Fitting a nanobody to a helical face of a Nostocales toxin

The chemical problem at this site is that oily and polar groups lie side by side. The target's helices expose phenylalanine, isoleucine and valine among acids and amides, so a binder has to cover the hydrocarbon without leaving buried polar groups unpaired. Our target is a toxin from Nostocales, or possibly one domain of it.

The target sequence: MSRRCELTELADQDIFEVSVYVAQNLGVAAAQRFIDTINEKFQLLANSPGLGRSRLDLAPELRSFPVGKYIIFYRPISEGILVVRVLHGARDITSIFEAEQDS

The starting nanobody: QVQLVETGGGLVQAGGSLRLSCATSGFINRYAIYGWYRQAPGKERELVASIFSGAITDYADSVKGRFTISRDNAKNTISLEMNSLKPDDTAVYYCNIKQLSLGRTDNWGQGTQVTVSS

Predicted complex (target, then binder):
Amino acid sequence: MSRRCELTELADQDIFEVSVYVAQNLGVAAAQRFIDTINEKFQLLANSPGLGRSRLDLAPELRSFPVGKYIIFYRPISEGILVVRVLHGARDITSIFEAEQDS
Amino acid sequence: QVQLVETGGGLVQAGGSLRLSCATSGFINRYAIYGWYRQAPGKERELVASIFSGAITDYADSVKGRFTISRDNAKNTISLEMNSLKPDDTAVYYCNIKQLSLGRTDNWGQGTQVTVSS
Repeated sequence: MSRRCELTELADQDIFEVSVYVAQNLGVAAAQRFIDTINEKFQLLANSPGLGRSRLDLAPELRSFPVGKYIIFYRPISEGILVVRVLHGARDITSIFEAEQDS
Repeated sequence: QVQLVETGGGLVQAGGSLRLSCATSGFINRYAIYGWYRQAPGKERELVASIFSGAITDYADSVKGRFTISRDNAKNTISLEMNSLKPDDTAVYYCNIKQLSLGRTDNWGQGTQVTVSS
């Protein structure tokens, strides 16, 4: 049975923006490597959803997993994961999740 | 499921020009990186050109200034314009799409033969 990896609209937007930034600044080959790397981590987390660090401080059931300068934020689901956001580690993560809850 | 079909290969004299096309079908998301690769007998498959988001391109040093990759969104095709062809360009040329999805991230066509004679 294949493990599921689903993306929220915000996660999809996050990943796309990073991909464009990497392609523009580091070249298409670097963007390909980022896409390969993020997909590998999604597969890893879908198969073992408990690998990430618990982030109950940010939201119920939320976990995080670092990938280079970025952090994958996800929730376990019945047969995999739901990727909620992919954010640069230098950003104000708490403020981002507080704004989403208030919206 | 993405399908890729290359066309436009053939025999051409050195110094000549050729245009390869790659027709795509199936759902392709905005993360798609399109590539043309080539493989000569006894050699490893090598990247020739790539295009991301319809605008950002890279080329192998051996083809810079001679080859141009482009995408036609209206026809769902990726093209490789090849000018000033050399015998060393002789290879099977493959179209490739790499995009973000769980599981399979690469899709390849069957390839088209390009032969450049002296």

Every structure and outcome here is computed, and nothing has been measured in a lab. Numbering is sequential along each chain and follows no antibody scheme. The nanobody's loops, CDR1, CDR2 and CDR3, carry the mutations, and each candidate is compared with the parent sequence, meaning the best design so far.

1. G103T, in CDR3, ranks lower, so the starting nanobody remains the parent sequence. Gly103 grazes target Asn39 and Gln43, whereas threonine finds no lasting partner, and binder Asp58 loses its hydrogen bond to the backbone of target Ala29. Perhaps the loop needs a bend that glycine makes more easily.

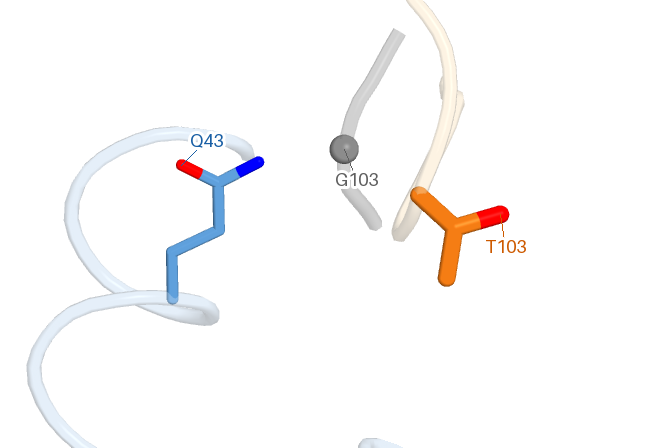
G103T beside target Gln43, with the old side chain gray, the new one orange and target residues blue. Throughout, dashed lines are the polar contacts of just the one model drawn; a bond that most other predictions lack is treated as absent in the text.

2. Y31I in CDR1 with R104I in CDR3 ranks far higher and becomes the parent sequence. Tyr31 hydrogen-bonds to target Asp12 and the Phe16 backbone. Isoleucine gives up those bonds, stays against target Ile15 and Phe16, and reaches Ile35, so a compact hydrocarbon may suit this patch. Position 104 has no stable contact before or after, but we cannot divide the credit between the mutations.

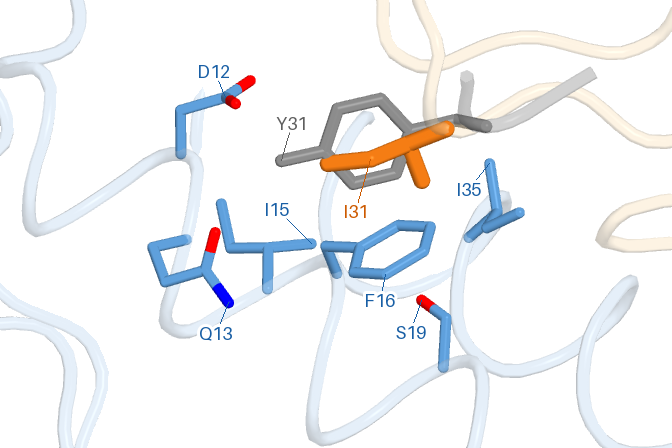
Y31I among target Asp12, Ile15, Phe16 and Ile35.

3. I31L in CDR1 with L102R in CDR3 ranks far lower. Leucine, branching farther from the backbone than isoleucine, keeps target Ile15 and Phe16 but misses Ile35. Arg102 loses the hold that Leu102 has on target Arg4, Cys5, Phe42 and Gln43, and CDR3 backbone hydrogen bonds to target Asn39 disappear. Either mutation could be responsible.

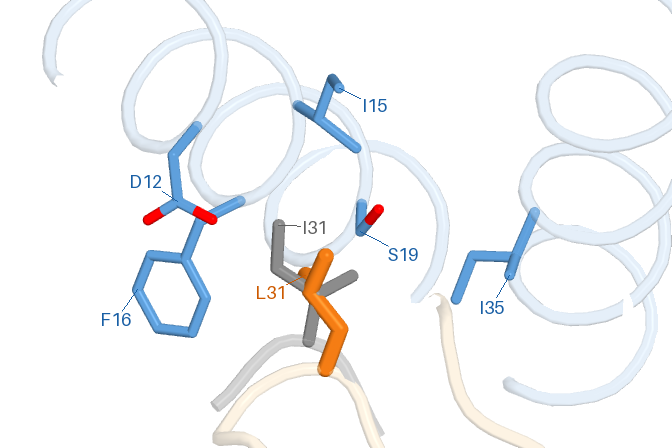
I31L near target Ile15, Phe16 and Ile35.

4. With D106E alone, in CDR3, the candidate ranks higher and takes over as the parent sequence. Asp106 sits close to another negative charge, target Asp36, while the longer glutamate makes no persistent contact. Binder Leu100 also gains target Ile38. Relief of repulsion may help in this particular loop arrangement.

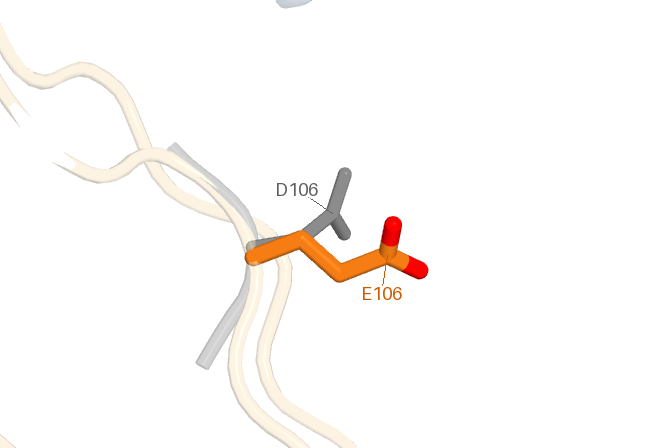
D106E, with no target residue close enough to be drawn.

5. Pairing N29D in CDR1 with S50G in CDR2 gives a candidate that ranks far lower. Asn29 only brushes target Asp12, and aspartate puts a like charge beside it, a plausible penalty. Position 50 skims target Val28 either way. New contacts form elsewhere, but binder Ile33 loses target Val28 and Ile35.

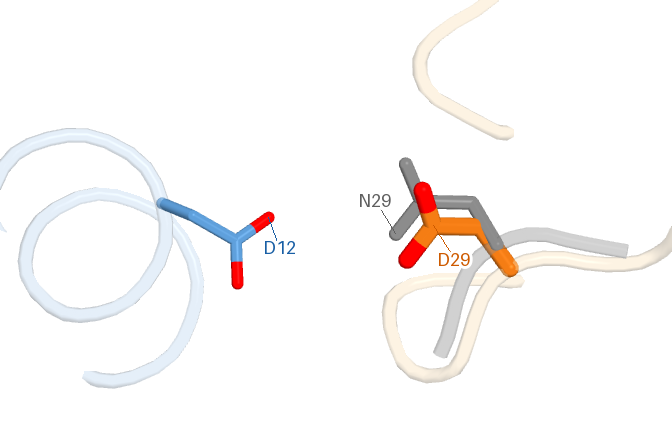
N29D next to target Asp12.

6. K98Y and L102R, both in CDR3, together rank higher and give us a new parent sequence. Lys98 rests against target Gln32; tyrosine keeps that contact, adds Ile35 and hydrogen-bonds to Asp36, using both ring and hydroxyl. Arg102 trades target Cys5 and Phe42 for a salt bridge with Glu6. In CDR1, Asn29 gains a hydrogen bond to target Asp12 and Arg30 a salt bridge with Glu9. L102R also appears in candidate 3, so its value may depend on its neighbours, or Tyr98 may carry the gain.

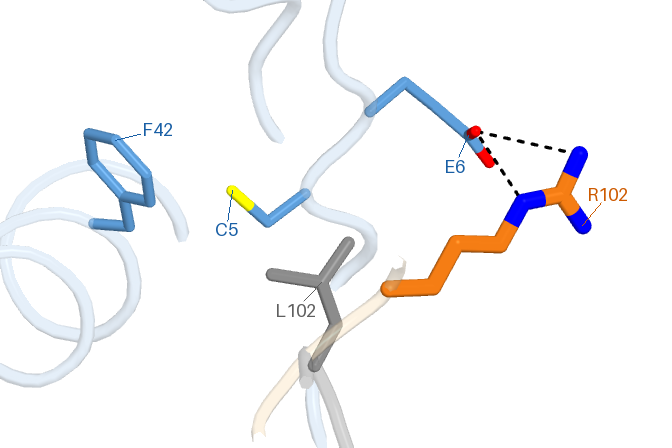
L102R with target Cys5, Glu6 and Phe42.

7. I31L in CDR1, this time with I104Y in CDR3, ranks far lower. Leu31 misses target Asp12 and, again, Ile35. In the parent sequence, Ile104 now lies against target Ile35, Asp36 and Asn39; tyrosine keeps only Asn39, adding a hydrogen bond through its own backbone. Both mutations uncover target Ile35, which may explain the fall.

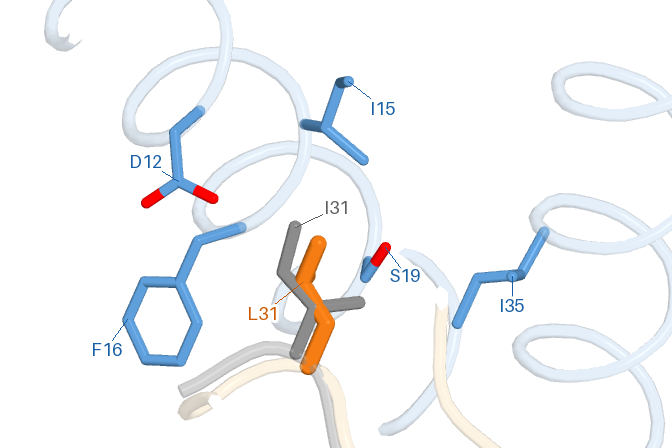
I31L beside target Asp12, Ile15, Phe16 and Ile35.

8. The CDR2 pair F52R and T57K ranks far lower. Phe52 spreads across target Phe16, Ser19, Val20, Ala23 and Val28, while Thr57 only grazes Val28. The candidate has no reliably predicted placement, so we cannot read its contacts. A charge replacing the ring on that largely nonpolar surface is the likelier culprit.

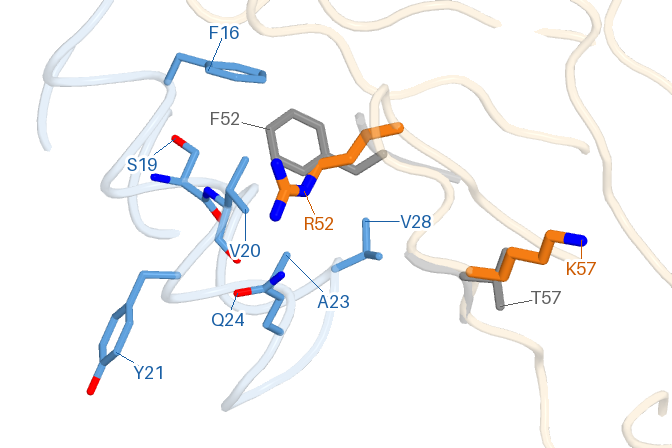
F52R and T57K laid onto the parent sequence's pose, near target Phe16, Val20, Ala23 and Val28.

9. Combining R30M in CDR1 with I56V in CDR2 ranks lower. Methionine retains target Phe16 but gives up arginine's salt bridges with Glu9 and Asp12 and its contact with Gln13. Valine, a carbon shorter than isoleucine, keeps target Ala23 and Gln24 but falls short of Val20 and Val28. Lost charge pairing and lost reach could both matter.

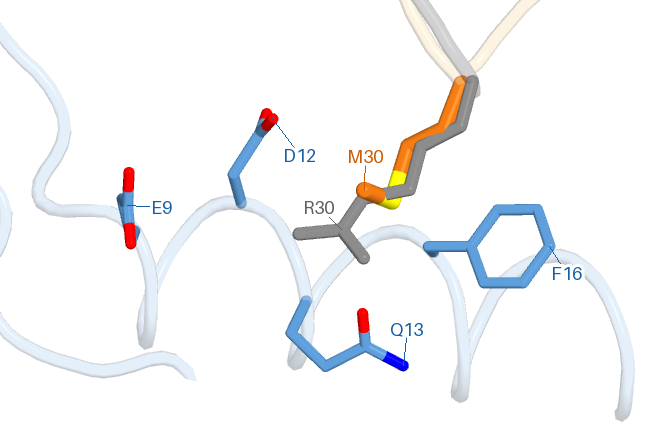
R30M among target Glu9, Asp12, Gln13 and Phe16.

10. I31W in CDR1 with Y98K in CDR3 ranks far lower. The complex is too uncertain to show what replaces the contacts of Ile31 and Tyr98, which both meet target Ile35. Lysine at 98 serves in earlier parent sequences, so suspicion falls more on tryptophan, which may be too bulky for the space by target Ile15 and Phe16.

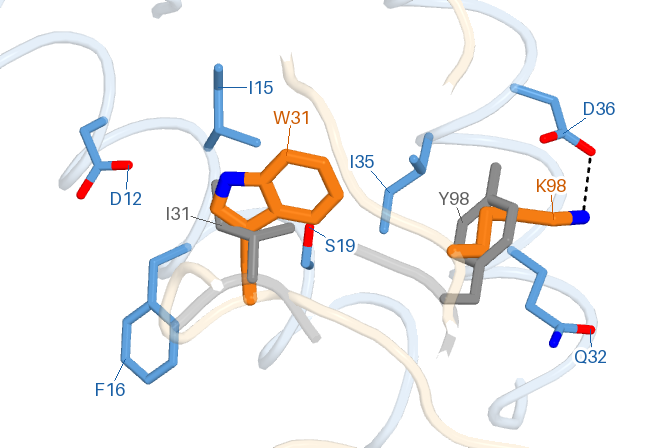
I31W and Y98K with target Ile15, Phe16, Gln32, Ile35 and Asp36.

11. On its own, G103L in CDR3 ranks far lower. Glycine's faint contact with target Asn39 gives way to an equally faint one with Ser2. Binder Ile33 gains contacts, but Leu100 loses target Ile35, and the Asn29 and Arg30 links to target Asp12 and Glu9, respectively, break. The whole binder seems to shift.

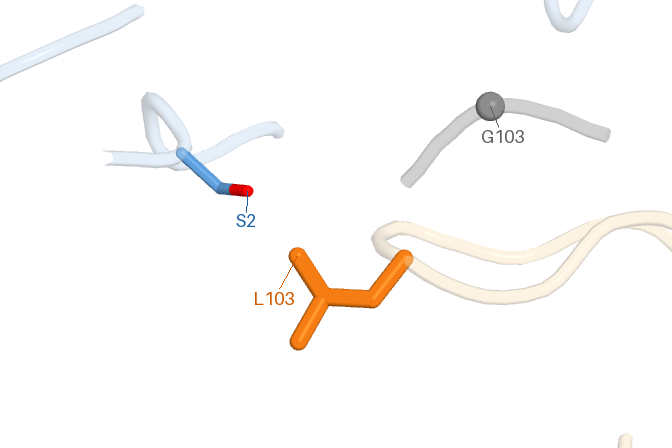
G103L near target Ser2, with the old binder laid onto the new pose.

12. G103S, at the same CDR3 position, also ranks far lower. Serine holds no contact with the target, and the same CDR1 links disappear. Since small, branched and large side chains all fare worse, the likely requirement is glycine's backbone freedom.

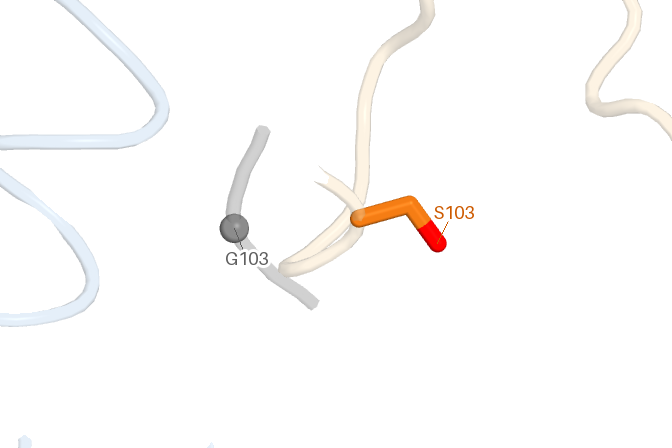
G103S, with the old binder laid onto the new pose and no target residue close enough to be drawn.

13. For I33F in CDR1 with R102Y in CDR3, the ranking is far lower. Phe33 keeps isoleucine's contacts with target Val28 and Gln32 and adds Ala31 and Ile35, while binder Tyr98 loses Ile35. Tyr102 touches target Cys5 but forfeits the Glu6 salt bridge. That loss, or crowding by the new ring at 33, may outweigh the added contact.

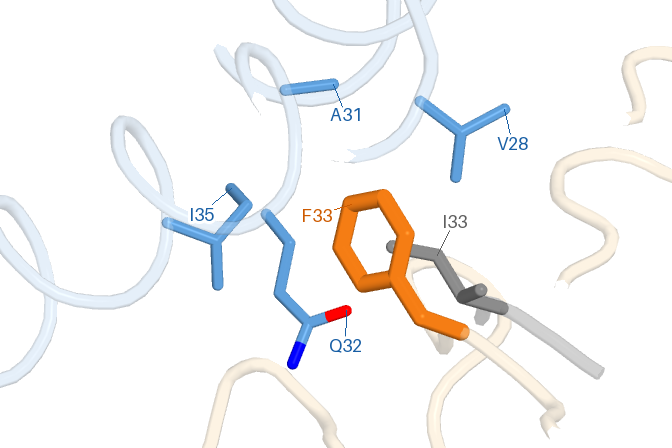
I33F against target Val28, Ala31, Gln32 and Ile35.

14. L100I and I104N, both in CDR3, rank far lower as a pair. Ile100 keeps target Ile15 but loses leucine's reach to Ile35 and Asn39, and polar Asn104 drops away from Ile35, Asp36 and Asn39. The salt bridges to target Glu6 and Glu9 go too. Once more, a lower rank accompanies thinner cover over target Ile35.

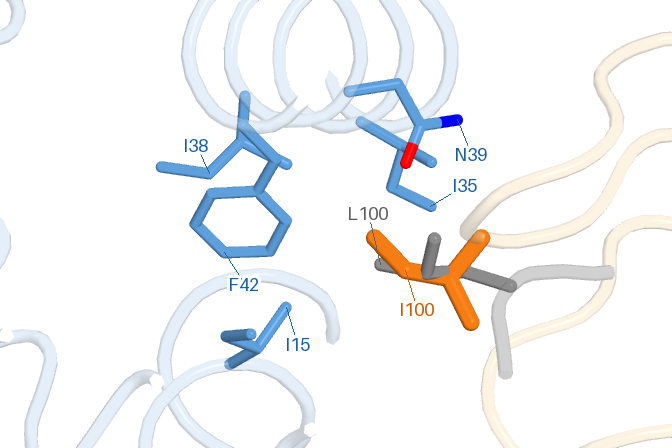
L100I near target Ile15, Ile35 and Asn39.

15. The CDR3 reversion E106D ranks about level, so the parent sequence keeps its glutamate. Neither acid engages the target, though binder Ile104 loses target Ile35. The close approach to target Asp36 does not return, suggesting that the benefit in candidate 4 depends on the surrounding loop.

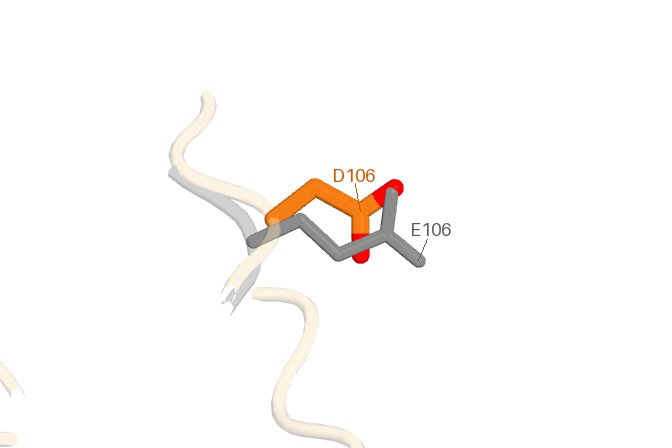
E106D, with no target residue near enough to be drawn.

16. R30N in CDR1 plus F52L in CDR2 ranks lower. Asparagine still touches target Phe16 and hydrogen-bonds to Asp12, but cannot form salt bridges. Leucine keeps target Ser19 and Val20 while losing Phe16, Ala23 and Val28. Each seems only a partial substitute for the larger residue.

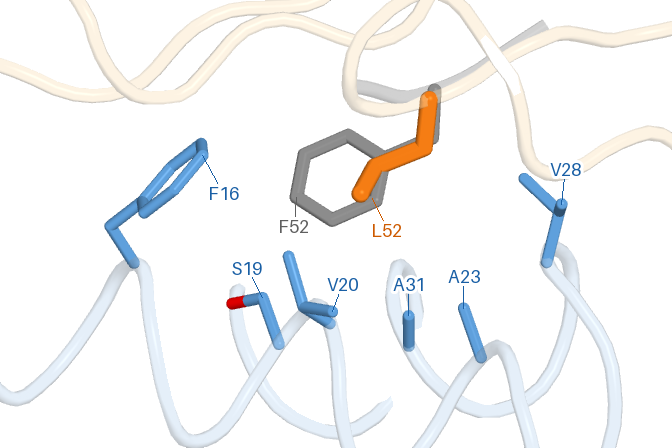
F52L among target Phe16, Ser19, Val20, Ala23 and Val28.

17. With S53R and I56Q, both in CDR2, the candidate ranks lower. Arginine touches target Phe16, as serine does, and finds no charged partner. Glutamine keeps target Ala23 and Gln24 but, like valine earlier, loses Val20 and Val28, suggesting that position 56 needs enough hydrocarbon to span them.

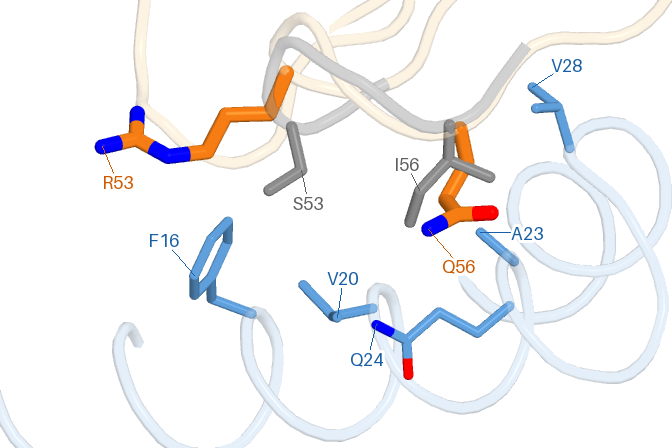
I56Q and S53R beside target Phe16, Val20, Ala23, Gln24 and Val28.

18. R30V in CDR1 with S53R in CDR2 ranks far lower. Val30 retains only target Phe16, and binder Ile31 loses target Asp12. Arg53 extends from target Phe16 to Val20 but replaces none of the missing salt bridges. Every replacement of Arg30 ranks lower, though always alongside another mutation.

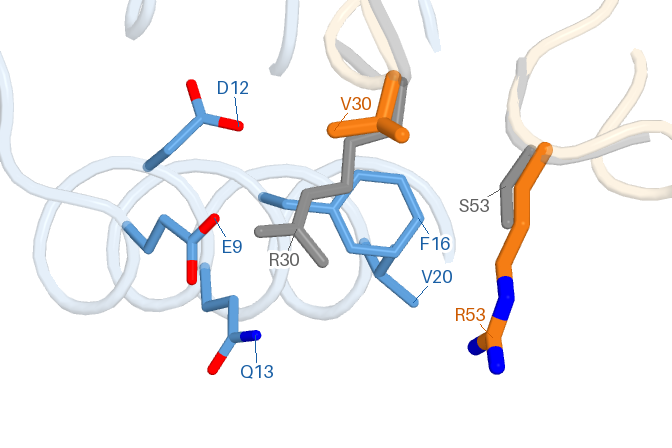
R30V and S53R with target Glu9, Asp12, Gln13, Phe16 and Val20.

The best design overall is candidate 6, which carries Y31I, K98Y, L102R, R104I and D106E. It ranks far higher than the start, and its interface is predicted with confidence, though whether it really binds is unknown.

Its sequence: QVQLVETGGGLVQAGGSLRLSCATSGFINRIAIYGWYRQAPGKERELVASIFSGAITDYADSVKGRFTISRDNAKNTISLEMNSLKPDDTAVYYCNIYQLSRGITENWGQGTQVTVSS

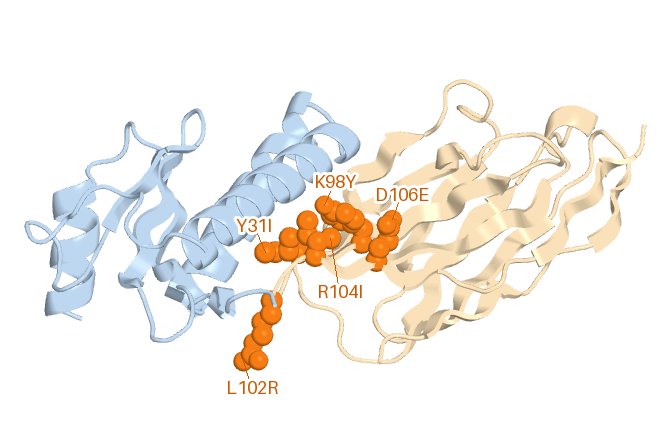
The whole final complex, with the target pale blue, the binder pale orange and the side chains that differ from the start as orange spheres.

So what does this target want? The predictions favor a closely fitted nonpolar centre, with isoleucine at binder positions 31 and 104 and leucine at 100 gathered around target Ile35. Tyr98 joins them while offering its hydroxyl to target Asp36. Toward target Val20, Ala23 and Val28, they favor a broad ring at 52 and isoleucine at 56, with Ile33 also against Val28. At the acidic edge, they favor Arg30 facing target Glu9 and Asp12, neutral Asn29 beside Asp12 and, in this loop setting, Arg102 facing Glu6. Most of these preferences are inferred from paired mutations.

The best isolated lesson is to keep glycine at 103, while either acid serves at 106 in the final design. Beyond that, the predictions argue against an acid next to target Asp12, charged or polar groups replacing the nonpolar contacts, larger rings at 31 or 33, and the assumption that leucine and isoleucine are interchangeable.